# Nanobody mutations against a DUF3348 protein

The target is a DUF3348 domain-containing protein from Gammaproteobacteria.

Target sequence: MNQASSATPHRHSRLVRLLSDFAMVDDDWAYRDFADRLGQMLSFNDSIILSDAHKAKPERGFQRHTESAEDVKQEVLRTKATLVNNVIQSCTSGDGKPRIRWPVVDAESASGYEPFLRFYSAHQREQDLAIRVVRSAARDALSACSPALKKLALLDQALDDTLWEQIRRFYGVIPRLLERRFNLLRDQQPLWLNQFRKDIQALLLAELDLRLQPVLGLVEALEKEVIRNP

Starting nanobody, numbered sequentially: QVQLVESGGGLVQAGGSLRLSCAASGSTDGISITGWYRQAPGKQRELVATIYISGGLFYADSVKGRFTISRDNAKNTVYLQMNSLKPEDTAVYYCRHYGYTPGGILDYWGQGTQVTVSS

Predicted complex (target, then binder):
Amino acid sequence: MNQASSATPHRHSRLVRLLSDFAMVDDDWAYRDFADRLGQMLSFNDSIILSDAHKAKPERGFQRHTESAEDVKQEVLRTKATLVNNVIQSCTSGDGKPRIRWPVVDAESASGYEPFLRFYSAHQREQDLAIRVVRSAARDALSACSPALKKLALLDQALDDTLWEQIRRFYGVIPRLLERRFNLLRDQQPLWLNQFRKDIQALLLAELDLRLQPVLGLVEALEKEVIRNP
Amino acid sequence: QVQLVESGGGLVQAGGSLRLSCAASGSTDGISITGWYRQAPGKQRELVATIYISGGLFYADSVKGRFTISRDNAKNTVYLQMNSLKPEDTAVYYCRHYGYTPGGILDYWGQGTQVTVSS
């Protein structure tokens, strides 16, 4: 049974909760700054979803918007499922051949955090690239549907281009803070590597949900346009 | 590595037809979306038609009913059949193959083929 995510426009509460639960943010000031920056990023996504001010009543010939919205949505969902499976396979010791492999380290080793930093960052790069590709596809569909949605697509492109570095730096904080969790678990638990693997998997999946919000906002805007044009 | 080569462009009179081809060399594993785009002089590149790996199709409003996108998987080729051409269809047409799978992240563009429709 899921908590409803409807009134909370952001998935940041799961990521933020994990950062707190994992003691990755251990003073109120740093935690508030991180949460505020995350909230600012997610407010841009909500602006895309709530950009009803850009809408004009569509022309009566837009009935094909329904087919376009479903195909784009399916592509976003396929991308998400692939990225989820990639994370899970990377964090599982099964017979799969993931492109990003779990670091080969001795659980007793003090070899340091660096291999896990590279592992987490590699997943971030892959998520970022895959999501930018499908986001571009969503913008193309919006632009071809109506003048109002074209304006939204242009706005999203501008935000994506201008905020790229800030967003990359924001998410780049997470693997740096993850070292705190690494040290905490290694110092306190004999099976720390198993728990650390679960923690990394949970963080990567929570981050993926947040990274997908701009694309899901574009799909939702396309779906709302279809509904408003019965 | 994938290379995309468009062909089939040219000069045609208004009302005429052309068929564009986008041939892919190399493995297309991981491609889930193929689109045709066009760019007229002084304008931004715009989407014309899309074919998804599911077989779903999308057309821009400006070409609906006149253009048909299709795929021949045996030849690794995607086509754009353009009928009832108008002068405003004059542009360089590009194909794009893209997608994400466990095999990788793919985003490829062709070099473009010129379509000119005279009035």

Every structure and binding effect here is a computed estimate, plausible perhaps, but never measured.

## I33D

Ile33 in the nanobody's CDR1 rests against target Glu75. On this prediction, I33D would make binding much weaker. The variant has no reliable placement, probably because it puts one carboxylate beside another. The starting sequence remains the working design.

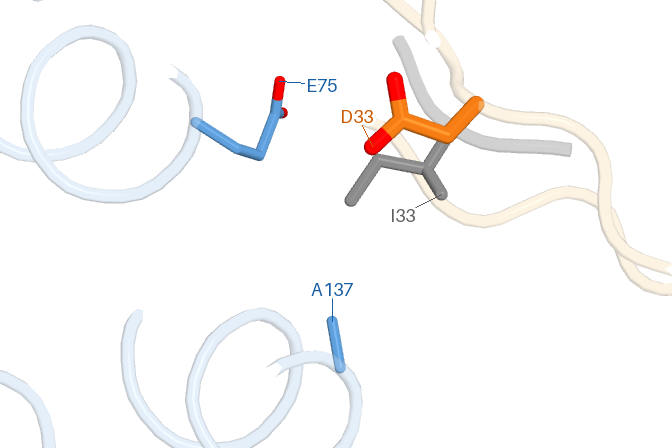
I33D overlaid on the earlier pose near target Glu75 and Ala137, with the old side chain gray, the new one orange and target residues blue. Throughout, dashed lines are the polar contacts of just the one model drawn; the text goes by what most predictions agree on, which may be fewer bonds.

## G99I + I105L

In CDR3, Gly99 grazes target Val133, while Ile105 lies against target Glu126, Leu129 and Ala130. What follows from changing both is severe predicted impairment. The docking becomes uncertain and the pair is dropped. Crowding at 99 or altered branching at 105 could be responsible.

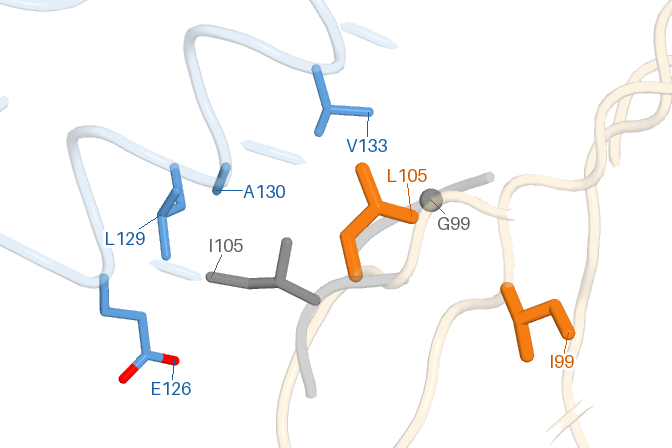
G99I + I105L overlaid on the earlier pose, with target Glu126, Leu129, Ala130 and Val133.

## L57I + T101S

Leu57 in CDR2 just reaches target Asp71, and Thr101 in CDR3 just reaches target Thr82. The predicted effect of these mutations is that binding gets much stronger, and this becomes the working design.

The pose shifts. Ile57 makes a backbone hydrogen bond to target Asp71, and Ser101 brushes target Leu129. Binder Leu47 picks up target Ala144, binder Tyr100 trades target Thr82 and Leu83 for Leu129, and binder Ile105 loses target Ala130. Since the new bond uses the backbone, the gain may reflect better seating of the loops, though neither mutation can take the credit alone.

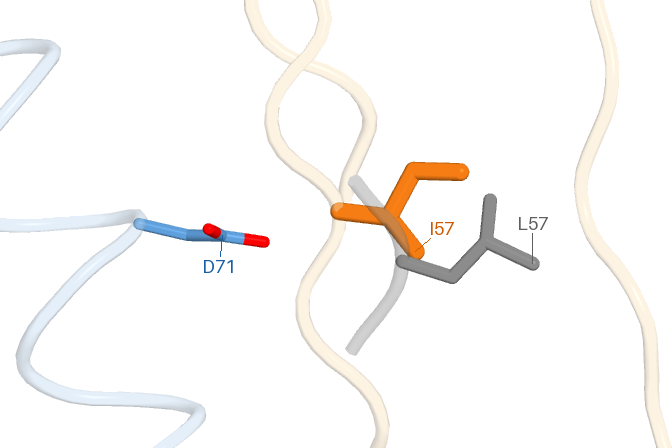
L57I beside target Asp71.

## G56S

Gly56 in CDR2 sits at the edge of target Asp71. G56S seems to hurt predicted binding badly and is discarded. No dependable complex emerges. Even serine may be too large here, or the turn may need backbone angles that favor glycine.

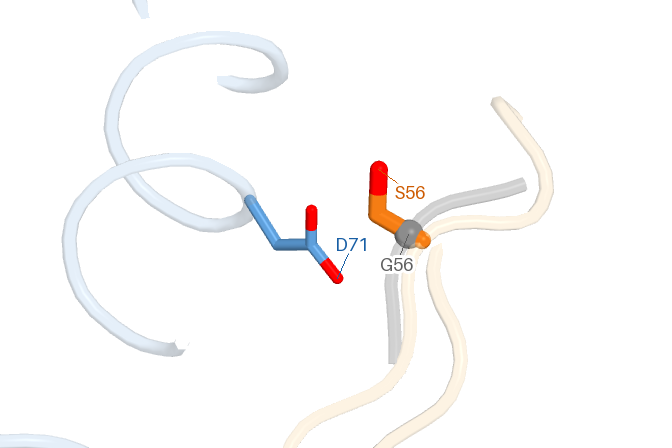
G56S overlaid on the earlier pose beside target Asp71.

## G104P

Gly104 in CDR3 lightly contacts target Arg125 and Leu129. On this prediction, G104P would weaken binding sharply, so glycine stays. The pose becomes doubtful, perhaps because proline locks the backbone and removes its amide hydrogen, reshaping the loop.

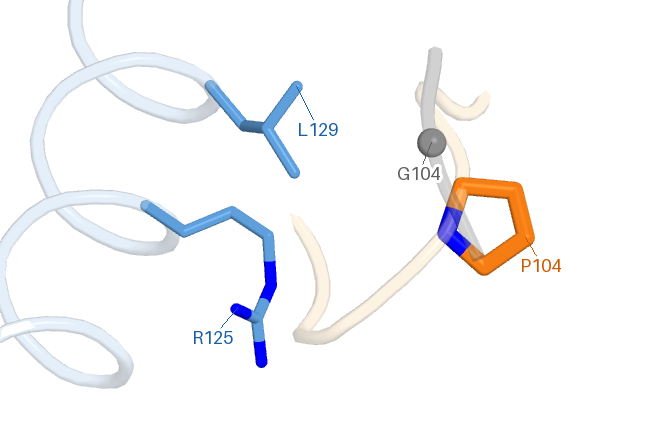
G104P near target Arg125 and Leu129.

## S54Y

Ser54 in CDR2 hydrogen-bonds to target Glu75. With tyrosine there, the expected consequence is major impairment, and serine is kept. The variant finds no settled position. Tyrosine also has a hydroxyl, but its ring presumably carries it too far out to make the same bond.

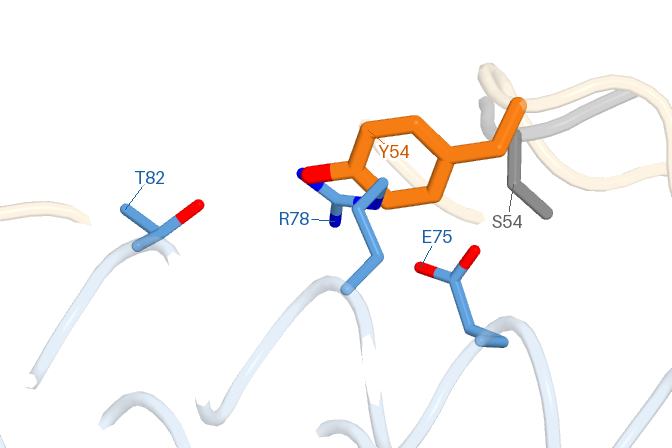
S54Y overlaid on the earlier pose, with target Glu75, Arg78 and Thr82.

## Y98W

Tyr98 in CDR3 leans on target Val133. The predicted effect of Y98W is far weaker binding, and it is rejected. The modelled complex is unreliable, suggesting that the larger indole does not fit against this helix.

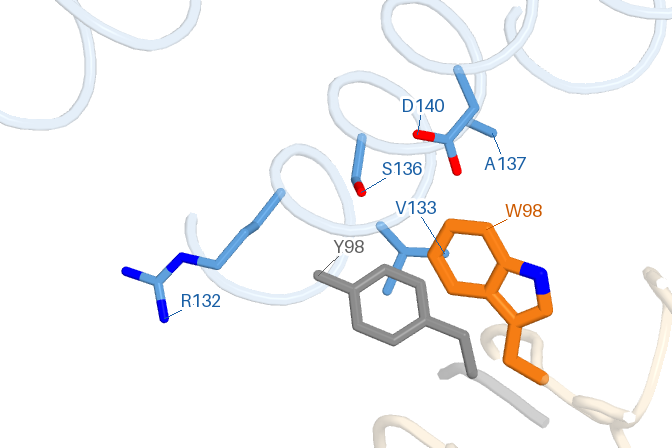
Y98W with target Arg132, Val133, Ser136, Ala137 and Asp140.

## S32R

Ser32 in CDR1 makes only glancing contact with target Glu75, Arg78 and Val133. S32R seems to do essentially nothing to predicted binding, so it is not carried forward.

Arg32 does form a salt bridge with target Glu75, while contact with target Arg78 passes from binder Ile53 to Ser54. The cost of desolvating and ordering a long charged side chain may cancel what the bridge provides.

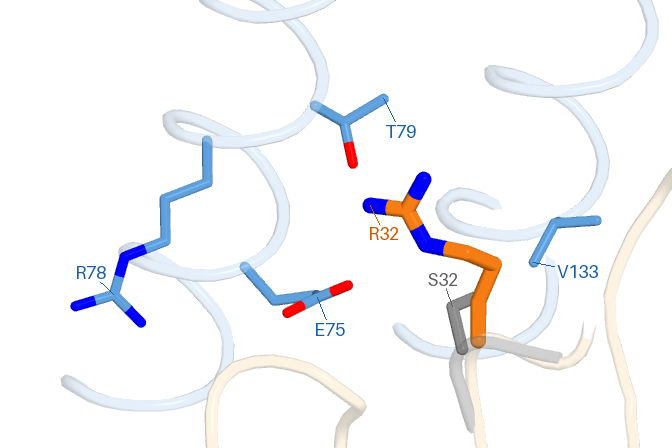
S32R with target Glu75, Arg78, Thr79 and Val133.

## Y52D

Tyr52 in CDR2 covers target Val72 and Glu75. On this prediction, Y52D would make binding far weaker, so tyrosine remains. No convincing pose is found. Aspartate gives up the ring's broad surface and brings negative charge to an acidic helix, and both probably matter.

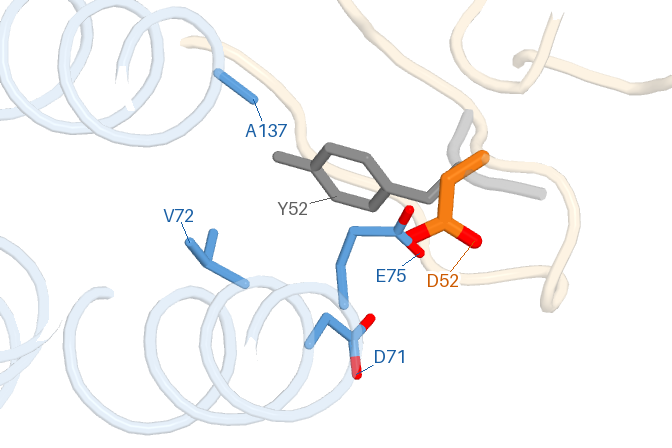
Y52D overlaid on the earlier pose, with target Asp71, Val72, Glu75 and Ala137.

## I53K + Y98G

Ile53 in CDR2 lies along target Arg78, and Tyr98 meets target Val133. Changing both brings a steep predicted loss, and neither mutation is kept. The placement is uncertain. Lysine could repel the arginine and glycine could leave a gap over the valine, but their effects cannot be separated.

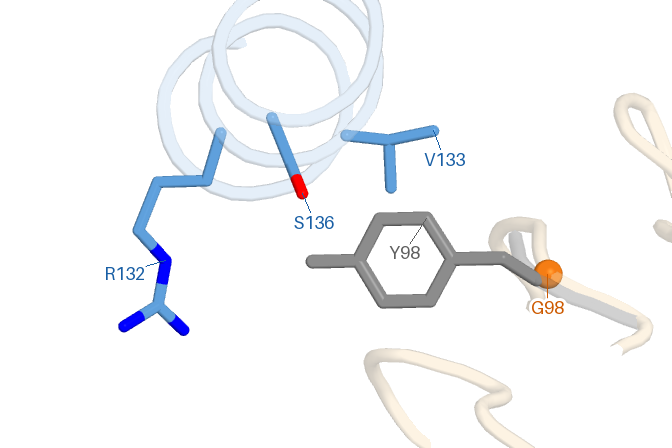
Y98G overlaid on the earlier pose, with target Arg132, Val133 and Ser136.

## G56W + R96H

Gly56 skims target Asp71, and Arg96 in CDR3 forms a salt bridge with target Asp140. The expected effect is that binding gets much weaker, and the pair is set aside. The nanobody no longer docks reliably. Histidine, shorter and mostly neutral, is a poor stand-in for arginine, but losing Gly56 may be enough by itself, as G56S suggests.

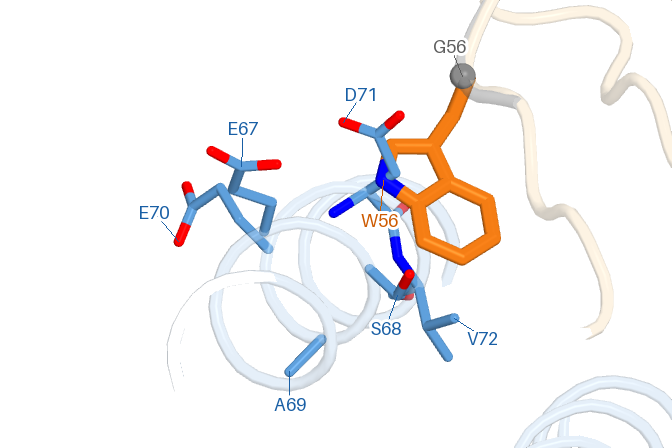
G56W overlaid on the earlier pose, with target Glu67, Ser68, Ala69, Glu70, Asp71 and Val72.

## F58W

Phe58 in CDR2 nestles among target Ser68, Ala141, Ala144 and Cys145. F58W seems to hurt predicted binding greatly, so phenylalanine stays. The pose cannot be trusted. These small helical residues apparently frame a space that takes a phenyl ring better than an indole.

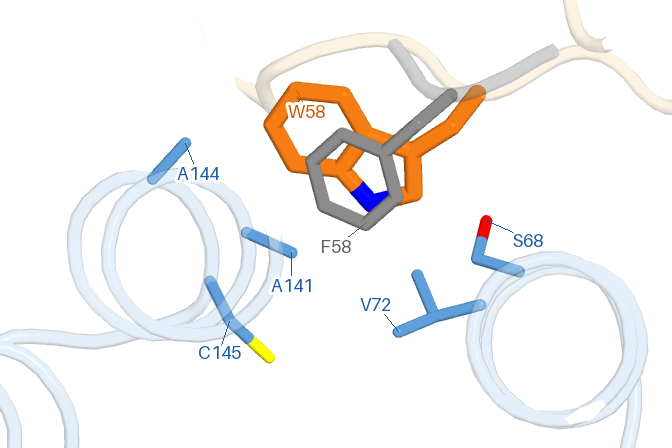
F58W with target Ser68, Val72, Ala141, Ala144 and Cys145.

## G56D + G103R

Gly56 borders target Asp71, and Gly103 in CDR3 brushes target Arg125. On this prediction, replacing both would weaken binding drastically, and the variant is dropped. It has no clear binding mode. Each mutation removes a flexible glycine and sets like charges side by side, so either could be at fault.

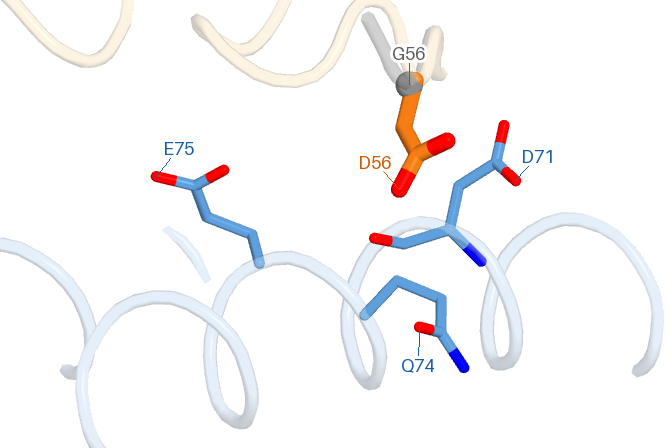
G56D overlaid on the earlier pose, with target Asp71, Gln74 and Glu75.

## G56S + I57T

Gly56 lies close to target Asp71, which Ile57 hydrogen-bonds through its backbone. What follows from this pair is heavy predicted impairment, leaving the working design unchanged. The docking is again unresolved. Threonine preserves isoleucine's beta-branching but does not rescue G56S, and its own effect is unknown.

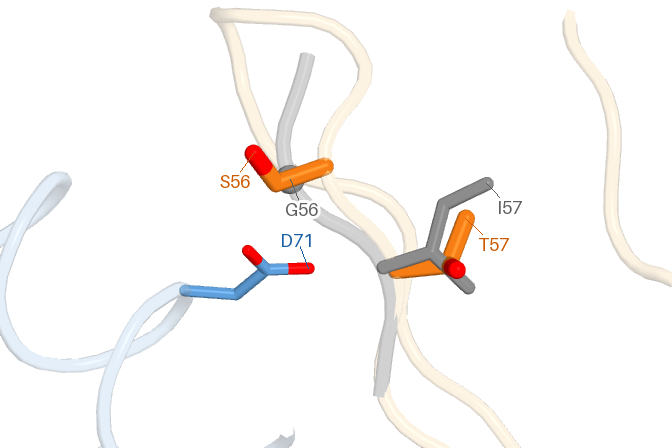
G56S + I57T overlaid on the earlier pose beside target Asp71.

## I53L + Y98F

Ile53 contacts target Arg78, and Tyr98 contacts target Val133. The computed effect of these conservative mutations is much weaker binding, so neither is adopted.

Phe98 keeps target Val133 and adds Ala137, whereas Leu53 holds no consistent contact with the target. That hints at position 53 as the problem, although neither mutation is tested alone.

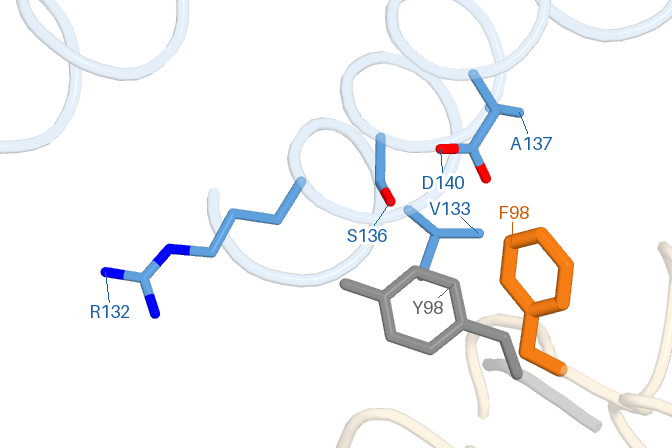
Y98F with target Arg132, Val133, Ser136, Ala137 and Asp140.

## Y98L

Here only Tyr98, resting on target Val133, is replaced. Y98L seems to help predicted binding and joins the working design.

Leu98 touches the same valine, so the contacts alone do not explain the gain. A compact aliphatic side chain may simply fit better than a ring, which would agree with the tryptophan result.

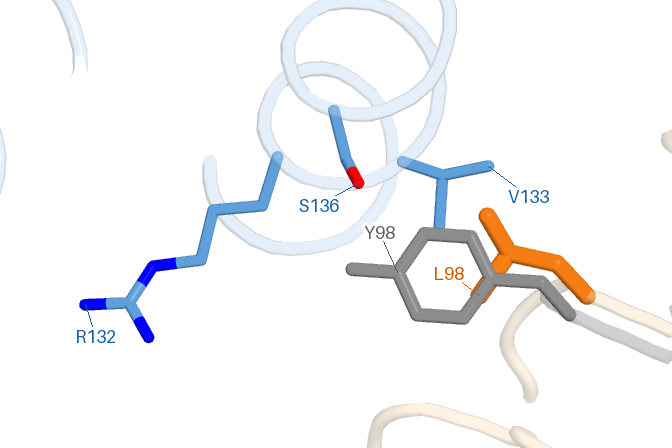
Y98L with target Arg132, Val133 and Ser136.

## Y100L

Tyr100 in CDR3 spreads across target Leu129, Ala130 and Val133. On this prediction, Y100L would make binding much weaker, and tyrosine is retained. The variant lacks a credible pose, probably because leucine cannot span the same stretch of helix.

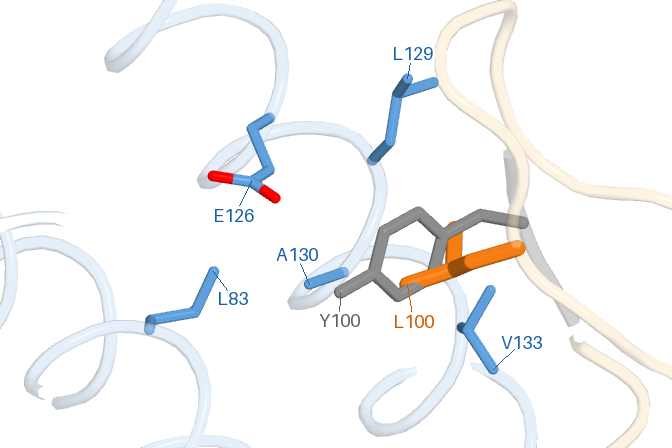
Y100L overlaid on the earlier pose, with target Leu83, Glu126, Leu129, Ala130 and Val133.

## What the predictions favor

The best design carries L57I + T101S + Y98L. It has a confidently modelled interface and is predicted to bind far better than the starting nanobody.

Final sequence: QVQLVESGGGLVQAGGSLRLSCAASGSTDGISITGWYRQAPGKQRELVATIYISGGIFYADSVKGRFTISRDNAKNTVYLQMNSLKPEDTAVYYCRHLGYSPGGILDYWGQGTQVTVSS

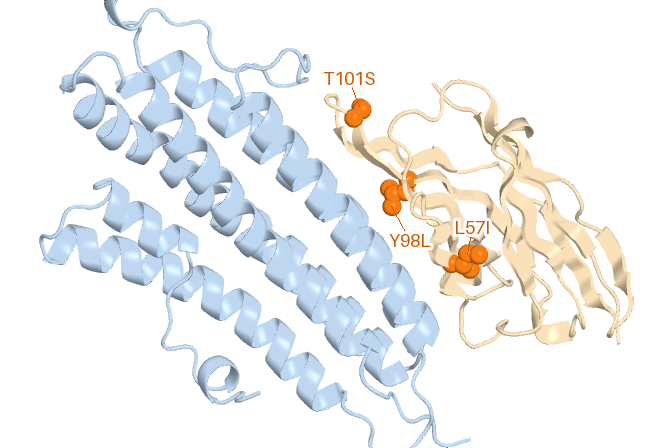
The final complex, with the target pale blue, the binder pale orange and side chains that differ from the start as orange spheres.

On the target's hydrophobic patch around Leu129, Ala130 and Val133, the predictions favor a compact leucine at binder position 98 and a broad tyrosine at 100. Binder Ile33, now against target Val133 and Ala137, and Ile105, against target Leu129 and Arg132, flank them. Binder Phe58 suits the space by target Ser68, Ala141, Cys145 and Leu222.

The target's acidic residues take well-placed polar partners. Asp140 pairs with binder Arg96 and Tyr37, Glu75 with the small Ser54, and Asp71 with the backbone of Ile57, best kept together with Ser101. Binder Tyr52 and Ile53 add contact along target Val72, Glu75 and Arg78.

The predictions argue against aspartate at binder positions 33 and 52, tryptophan at 58 and 98, tyrosine at 54 and proline at 104. They favor keeping Gly56, since every variant replacing it fares much worse, and they show no reward for an extra salt bridge from position 32.